User: The target is an IPT/TIG domain-containing protein from a marine sediment metagenome.

Target sequence: MGVKIGELTIALNGSNSSAISGRTLRTLSSIMIVAPAALDGTVTVQVPDGIGSSPTWVNLTRPSGSAAGHVDVTIGSSKAIILDSVPAHGLRVSSAASEDPAKVFPIFGEEKAHQ

Starting nanobody, numbered sequentially: QVQLQESGGGLVQAGGSLTLSCAVSGLISTIKAYGWFRQAPGKEREFVAAIRSRSGITYYTDSVKGRFTISRDNAKNTVFLQMNSLKPEDTAVYYCAAIEIVKKDNSFGPEDFDYWGQGTQVTVSS

A model of the two together, with the target as the first chain:
Amino acid sequence: MGVKIGELTIALNGSNSSAISGRTLRTLSSIMIVAPAALDGTVTVQVPDGIGSSPTWVNLTRPSGSAAGHVDVTIGSSKAIILDSVPAHGLRVSSAASEDPAKVFPIFGEEKAHQ
Amino acid sequence: QVQLQESGGGLVQAGGSLTLSCAVSGLISTIKAYGWFRQAPGKEREFVAAIRSRSGITYYTDSVKGRFTISRDNAKNTVFLQMNSLKPEDTAVYYCAAIEIVKKDNSFGPEDFDYWGQGTQVTVSS
Repeated sequence: MGVKIGELTIALNGSNSSAISGRTLRTLSSIMIVAPAALDGTVTVQVPDGIGSSPTWVNLTRPSGSAAGHVDVTIGSSKAIILDSVPAHGLRVSSAASEDPAKVFPIFGEEKAHQ
Repeated sequence: QVQLQESGGGLVQAGGSLTLSCAVSGLISTIKAYGWFRQAPGKEREFVAAIRSRSGITYYTDSVKGRFTISRDNAKNTVFLQMNSLKPEDTAVYYCAAIEIVKKDNSFGPEDFDYWGQGTQVTVSS
């Protein structure tokens, strides 16, 4: 299950959440993101395309199970996802719609084992 | 489906007031915002006001700010447009509309709305 490490919030009338820093993410072997009820739009998980204070955010994908493709990682209302390959540079969630009310996504993480 | 029916239009003198009503029926649980649009003869349909169905946050076009108020009676599924300090330039057919998804930028164009009423005429005489 891991320890709660924070929350990602999509503010009222917003579509993009705050972000988890790469520094935090690099301490984790896995992360779980929990969606609230009643999301207005499809919510994707996004990662930055580089390092810096104002990166371009792109959708995280996963293999689709078909030979041809990858699909966006999404989170349904009142569901959770687990990322066992934790992004190294940043993480946020993004809605395809303007969210009303604000939506809060609790975040849980497992720390990497010492060697 | 959602049905919208406007009422309350009519003739009013400049400086006067009028309240438009929009009765909303059908599968309304999917609606995220309601809006009022208007269309004067020979002009394109333009945004007037919108209200979020859940939070009640309102939006107005600049020419009506301070004069018009959009509101909603949740118990009766009715949307209102209170129009004060009316000007001849406000003369138009007023349309009630509803939308199932609000765009990321929170803008409201006629192409974004899924359901429309038949319209009610408002005429402001000088």

Expert: Every structure and binding outcome discussed here is a computational prediction, not a measurement.

User: The first step puts aspartate in place of the nanobody's Ser55, a CDR2 residue that rests against the target's Leu12 and hydrogen-bonds to its Asp100. What happens?

Expert: The modelled interaction gets much weaker, and the starting design remains the template. The variant has no reliable binding position. A likely reason is that a hydroxyl suited to the target's Asp100 gives way to a negative charge that repels it.

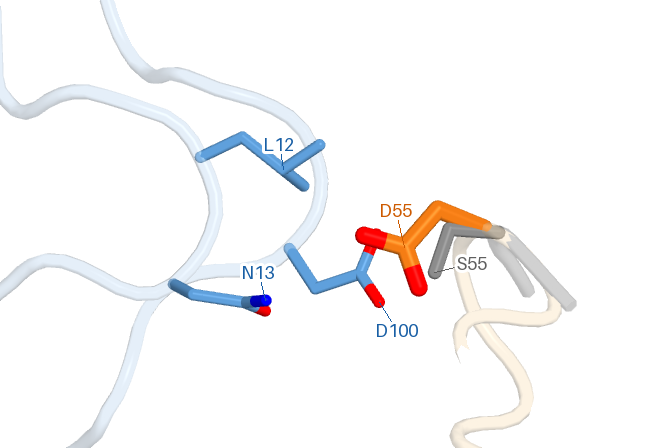
Aspartate in place of Ser55, overlaid on the earlier design's pose, with the old side chain gray, the new one orange and the target's Leu12, Asn13 and Asp100 blue. In every panel, a dashed line is a polar contact in that particular model; the text goes by what most predictions agree on, which may be fewer bonds.

User: Arg54, also in CDR2, lies against the target's Pro101. What about tyrosine in its place?

Expert: Predicted affinity increases, so Tyr54 enters the template. It packs against both Pro101 and Asp100 of the target, and a flat ring probably suits proline better than a flexible, charged chain does. Elsewhere, the nanobody's Arg52 gains a salt bridge to Asp40, its Ser55 adds a backbone hydrogen bond with Asp100, and its Asn106 settles against Asn13.

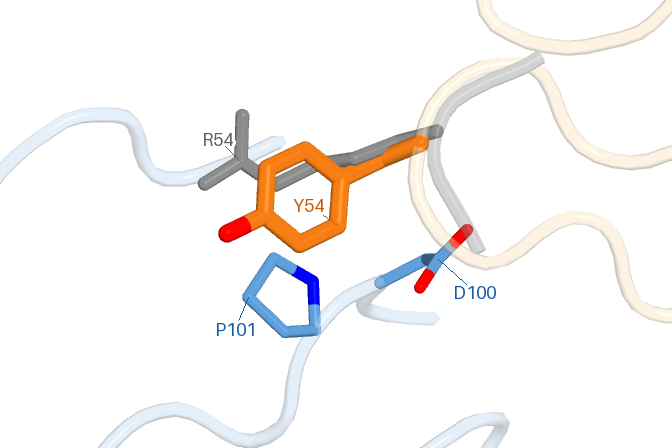
Tyrosine in place of Arg54, with the target's Asp100 and Pro101.

User: In CDR3, Asn106 sits against the target's Asn13 and hydrogen-bonds to that residue's backbone and to Ser98. How does histidine do in its place?

Expert: This edit is predicted to be neutral, and the template keeps asparagine. Histidine preserves those contacts and adds packing against the target's Ser98. Its ring nitrogens can apparently stand in for the asparagine amide.

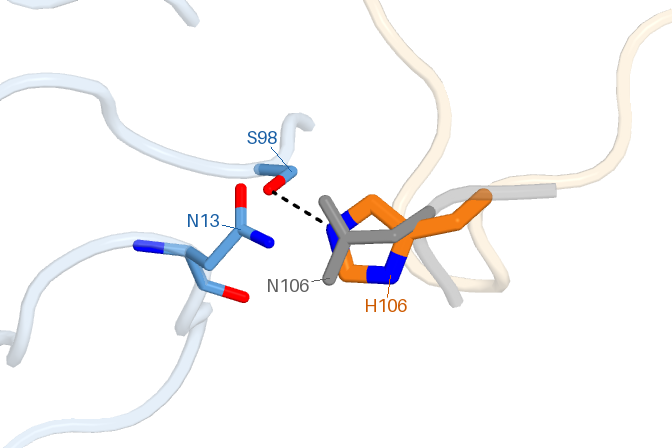
Histidine in place of Asn106, with the target's Asn13 and Ser98.

User: And glutamine in place of Asn106, between the same target residues, Asn13 and Ser98?

Expert: It is predicted to destabilize the complex severely and is dropped. No dependable binding arrangement emerges. Glutamine carries the same amide one carbon farther out, which suggests that these hydrogen bonds need polar atoms at a particular reach.

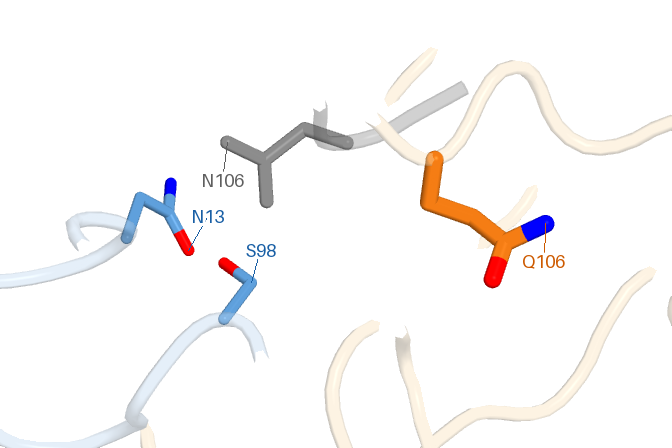
Glutamine in place of Asn106, with the target's Asn13 and Ser98.

User: Lys104 in CDR3 packs against the target's Ser15, Ala96 and Ala97. What does arginine do in its place?

Expert: The modelled interaction gets stronger, and Arg104 joins Tyr54 in the template. Arginine keeps all that packing and adds hydrogen bonds to the target's Asn16, Ser94 and the backbone of Ser95. Since both side chains are positive, the gain probably comes from the broad guanidinium group, which can donate to several partners at once.

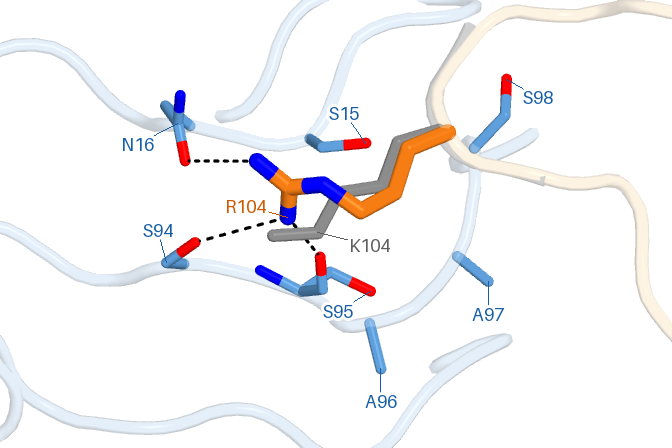
Arginine in place of Lys104, with the target's Ser15, Asn16 and Ser94 through Ser98.

User: Arg52 in CDR2 forms salt bridges with the target's Asp40 and Asp100, packs against Asp100, and hydrogen-bonds to Asn13 and to Ser98, including its backbone. Suppose threonine goes in its place.

Expert: Predicted affinity decreases sharply, so Arg52 stays. The variant cannot be placed on the target with confidence. Threonine is short and uncharged, and presumably cannot link the two aspartates as arginine does.

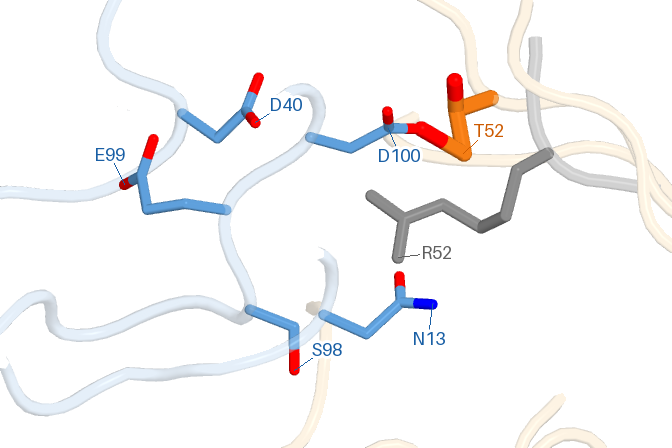
Threonine in place of Arg52, with the target's Asn13, Asp40, Ser98, Glu99 and Asp100.

User: What about tyrosine in place of Arg52, amid the target's Asn13, Asp40, Ser98 and Asp100?

Expert: That edit is predicted to be strongly deleterious, and the template is unchanged. Again there is no trustworthy pose. Tyrosine offers length and a hydroxyl, but this acidic site seems to call for a positive charge and several hydrogen-bond donors.

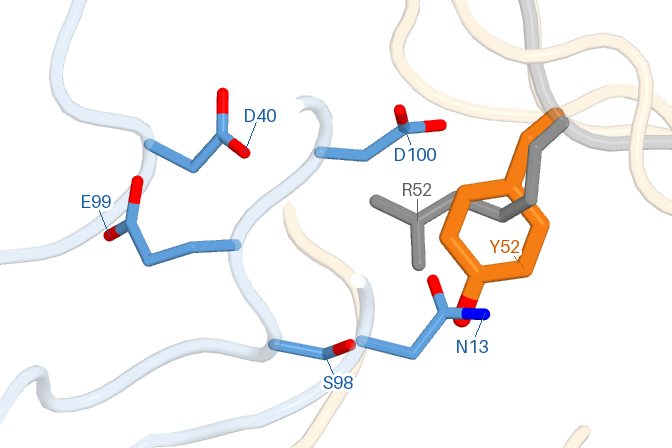
Tyrosine in place of Arg52, with the target's Asn13, Asp40, Ser98, Glu99 and Asp100.

User: Ser55 now touches the target's Leu12 and bonds to Asp100 through both side chain and backbone. How does tyrosine fare in its place?

Expert: The complex is predicted to be greatly destabilized, so serine is retained. The variant finds no convincing fit. Tyrosine has a hydroxyl too, but at the far end of a bulky ring. Taken with the aspartate result, this suggests a need for a small, neutral donor close to the target's Asp100.

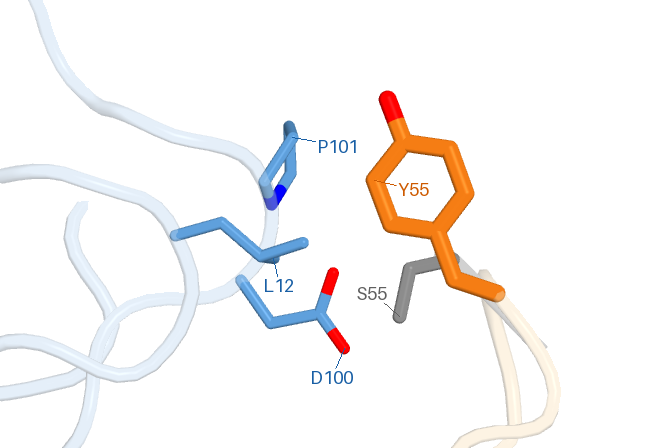
Tyrosine in place of Ser55, with the target's Leu12, Asp100 and Pro101.

User: Tyr59 in CDR2 hydrogen-bonds to the target's Asn13. What follows from phenylalanine in its place?

Expert: Predicted affinity is about the same, and the template keeps tyrosine. Without the hydroxyl, the hydrogen bond disappears and the ring only grazes the target's Asn13. That bond appears to contribute little, perhaps because water can serve the same purpose.

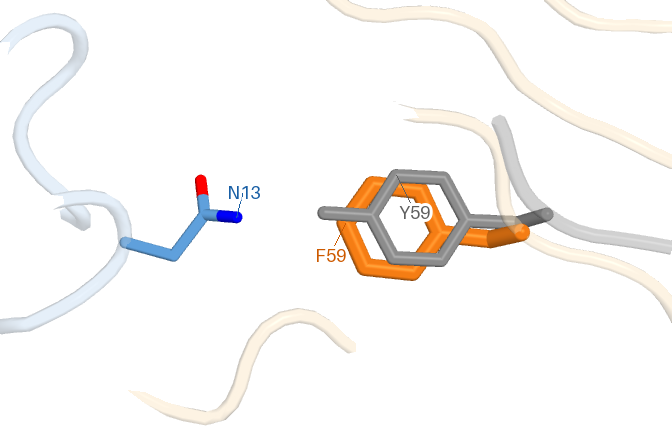
Phenylalanine in place of Tyr59, with the target's Asn13.

User: The next step puts aspartate in place of Asn106, which bonds to the target's Ser98 and Asn13 backbone. What is the result?

Expert: The modelled interaction gets far weaker, and the edit is set aside. Its binding position is too uncertain to describe. Aspartate matches asparagine in size but is negative and normally cannot donate a hydrogen bond, so the right reach alone seems insufficient.

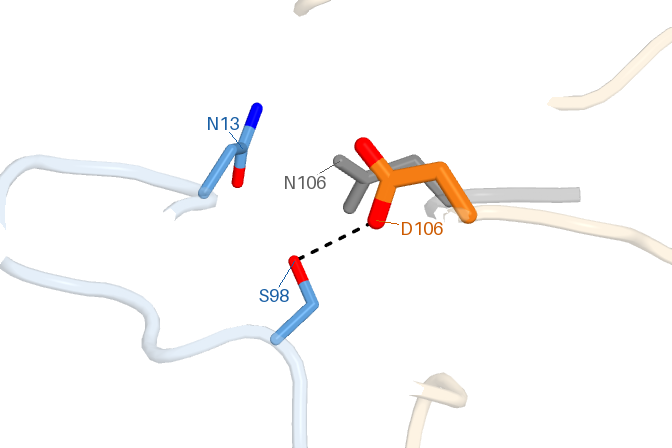
Aspartate in place of Asn106, with the target's Asn13 and Ser98.

User: Ile57 in CDR2 leans on the target's Leu12. What about tyrosine in its place?

Expert: This is predicted to stabilize the complex, and the template now carries Tyr57 alongside Tyr54 and Arg104. The ring keeps contact with the target's Leu12 and extends to Asn13, while the nanobody's Tyr59 also comes to pack against Asn13. Fuller coverage of this target loop plausibly explains the gain.

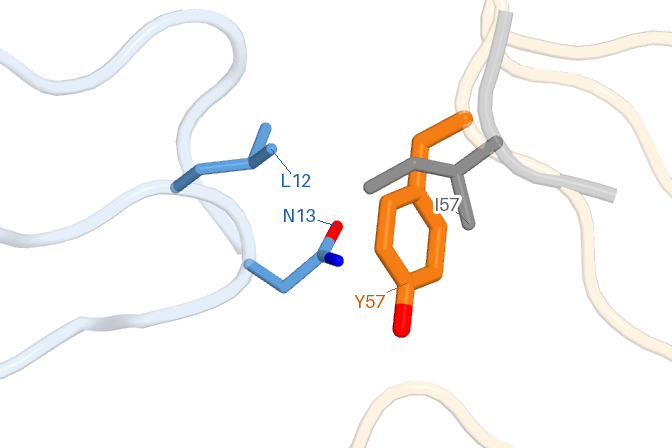
Tyrosine in place of Ile57, with the target's Leu12 and Asn13.

User: In this template, Arg52 pairs with the target's Asp40 and Asp100 and bonds to Ser98. How does phenylalanine do in its place?

Expert: Predicted affinity decreases steeply, and arginine stays. No reliable pose is found. A nonpolar ring can make neither the salt bridges nor the hydrogen bonds, and would probably leave the target's aspartates without a partner.

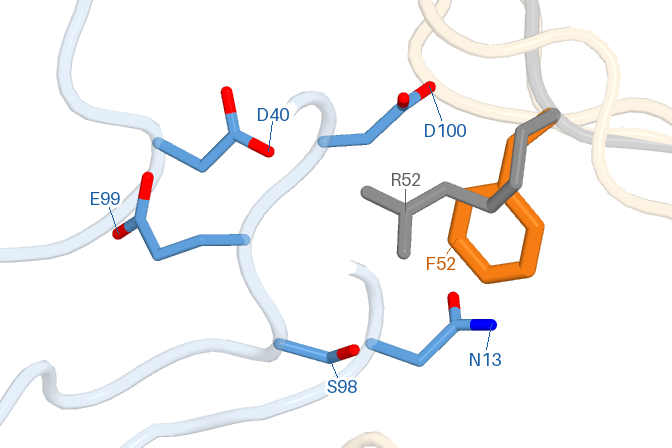
Phenylalanine in place of Arg52, overlaid on the earlier design's pose, with the target's Asn13, Asp40, Ser98, Glu99 and Asp100.

User: And glutamate in place of Arg52, facing the same Asp40, Ser98 and Asp100 on the target?

Expert: It is predicted to be highly deleterious and is not carried forward. The variant has no well-defined placement. Glutamate would probably be repelled by the aspartates, but the neutral replacements also fare badly, so losing arginine's interactions may be explanation enough.

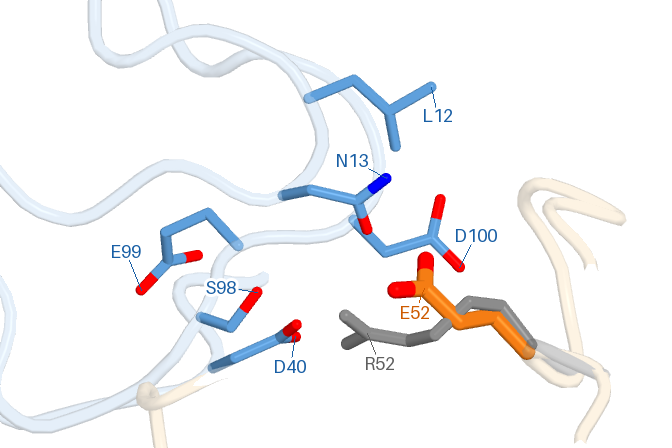
Glutamate in place of Arg52, overlaid on the earlier design's pose, with the target's Leu12, Asn13, Asp40, Ser98, Glu99 and Asp100.

User: With Tyr57 present, Asn106 still contacts the target's Asn13 and Ser98. What does aspartate in its place do on this template?

Expert: Once more the modelled interaction gets much weaker, and asparagine remains. This time the contacts can be seen. Aspartate keeps the hydrogen bond to the target's Ser98 but loses both the backbone bond and the packing with Asn13, and the nanobody's Tyr59 stops packing there too. This supports the idea that the target's Asn13 backbone needs a donor, which asparagine and histidine can supply.

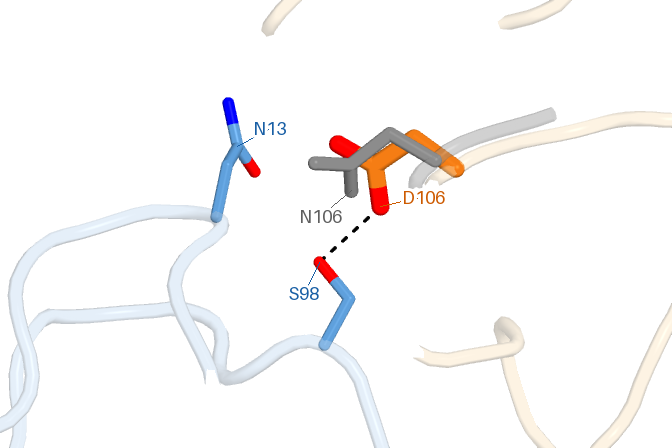
Aspartate in place of Asn106 on the Tyr57 template, with the target's Asn13 and Ser98.

User: The nanobody's Glu100, in CDR3, makes no consistent contact with the target. What about lysine in its place?

Expert: The edit is predicted to be neutral, so glutamate is kept. Lysine makes no lasting contact either. The charge reversal probably sits too far from the target's acidic residues to matter.

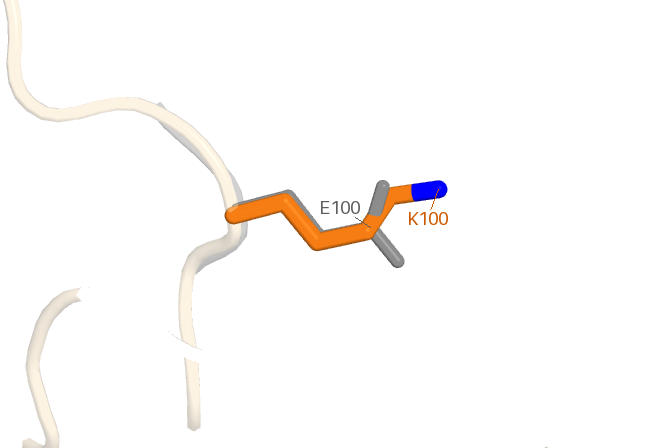
Lysine in place of the nanobody's Glu100, with no target residue near enough to be drawn.

User: Tyr59 now both hydrogen-bonds to the target's Asn13 and packs against it. How does tryptophan fare in its place?

Expert: The modelled interaction is essentially unchanged, and Tyr59 stays. Tryptophan keeps the packing without the hydrogen bond. The nanobody's Arg52 also loses its salt bridge to the target's Asp100, and the contacts do not explain why that carries no evident cost. As with phenylalanine, the position seems tolerant of another aromatic ring.

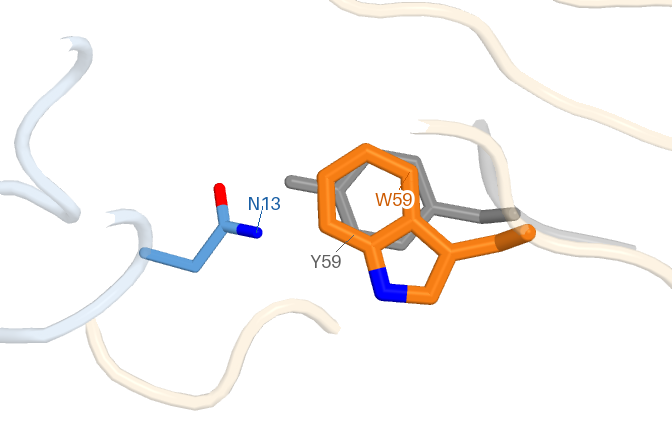
Tryptophan in place of Tyr59, with the target's Asn13.

User: Which design comes out best overall?

Expert: The template with tyrosine in place of Arg54, tyrosine in place of Ile57 and arginine in place of Lys104. Its predicted affinity is far higher than the starting design's, though confidence in the modelled interface is only moderate.

Final sequence: QVQLQESGGGLVQAGGSLTLSCAVSGLISTIKAYGWFRQAPGKEREFVAAIRSYSGYTYYTDSVKGRFTISRDNAKNTVFLQMNSLKPEDTAVYYCAAIEIVKRDNSFGPEDFDYWGQGTQVTVSS

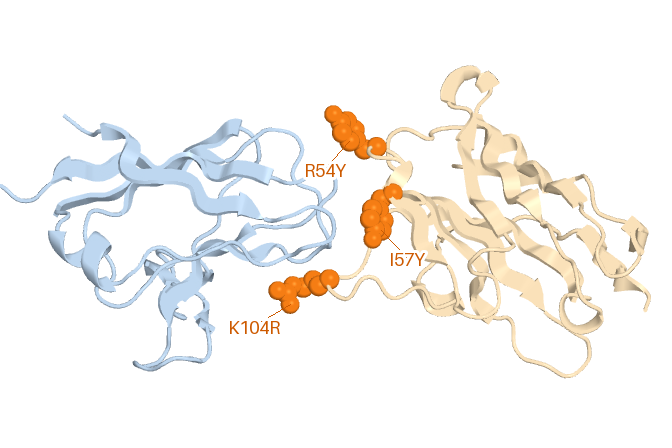
The whole final complex, with the target pale blue, the nanobody pale orange and the side chains that differ from the start as orange spheres.

User: What does this target want from a binder?

Expert: The predictions favor a precise polar core. On the nanobody, that means arginine at 52 to link the target's Asp40, Asp100 and Ser98, a small serine at 55 beside Asp100, and asparagine or histidine at 106 to bond with Ser98 and the Asn13 backbone.

Around that core, they favor tyrosines at 54 and 57, covering the target's Asp100 and Pro101 and its Leu12 and Asn13 respectively, and arginine at 104 to reach Asn16, Ser94 and Ser95. The nanobody's Lys32 pairs with the target's Asp40, and its Val102 makes a backbone hydrogen bond with Ser98, though neither is tested by an edit. Nanobody position 59 accepts tyrosine, phenylalanine or tryptophan, and position 100 accepts either charge.

The changes to avoid, on these predictions, are acidic side chains at 52, 55 or 106, threonine or aromatic rings at 52, a bulky ring at 55, and the extra length of glutamine at 106.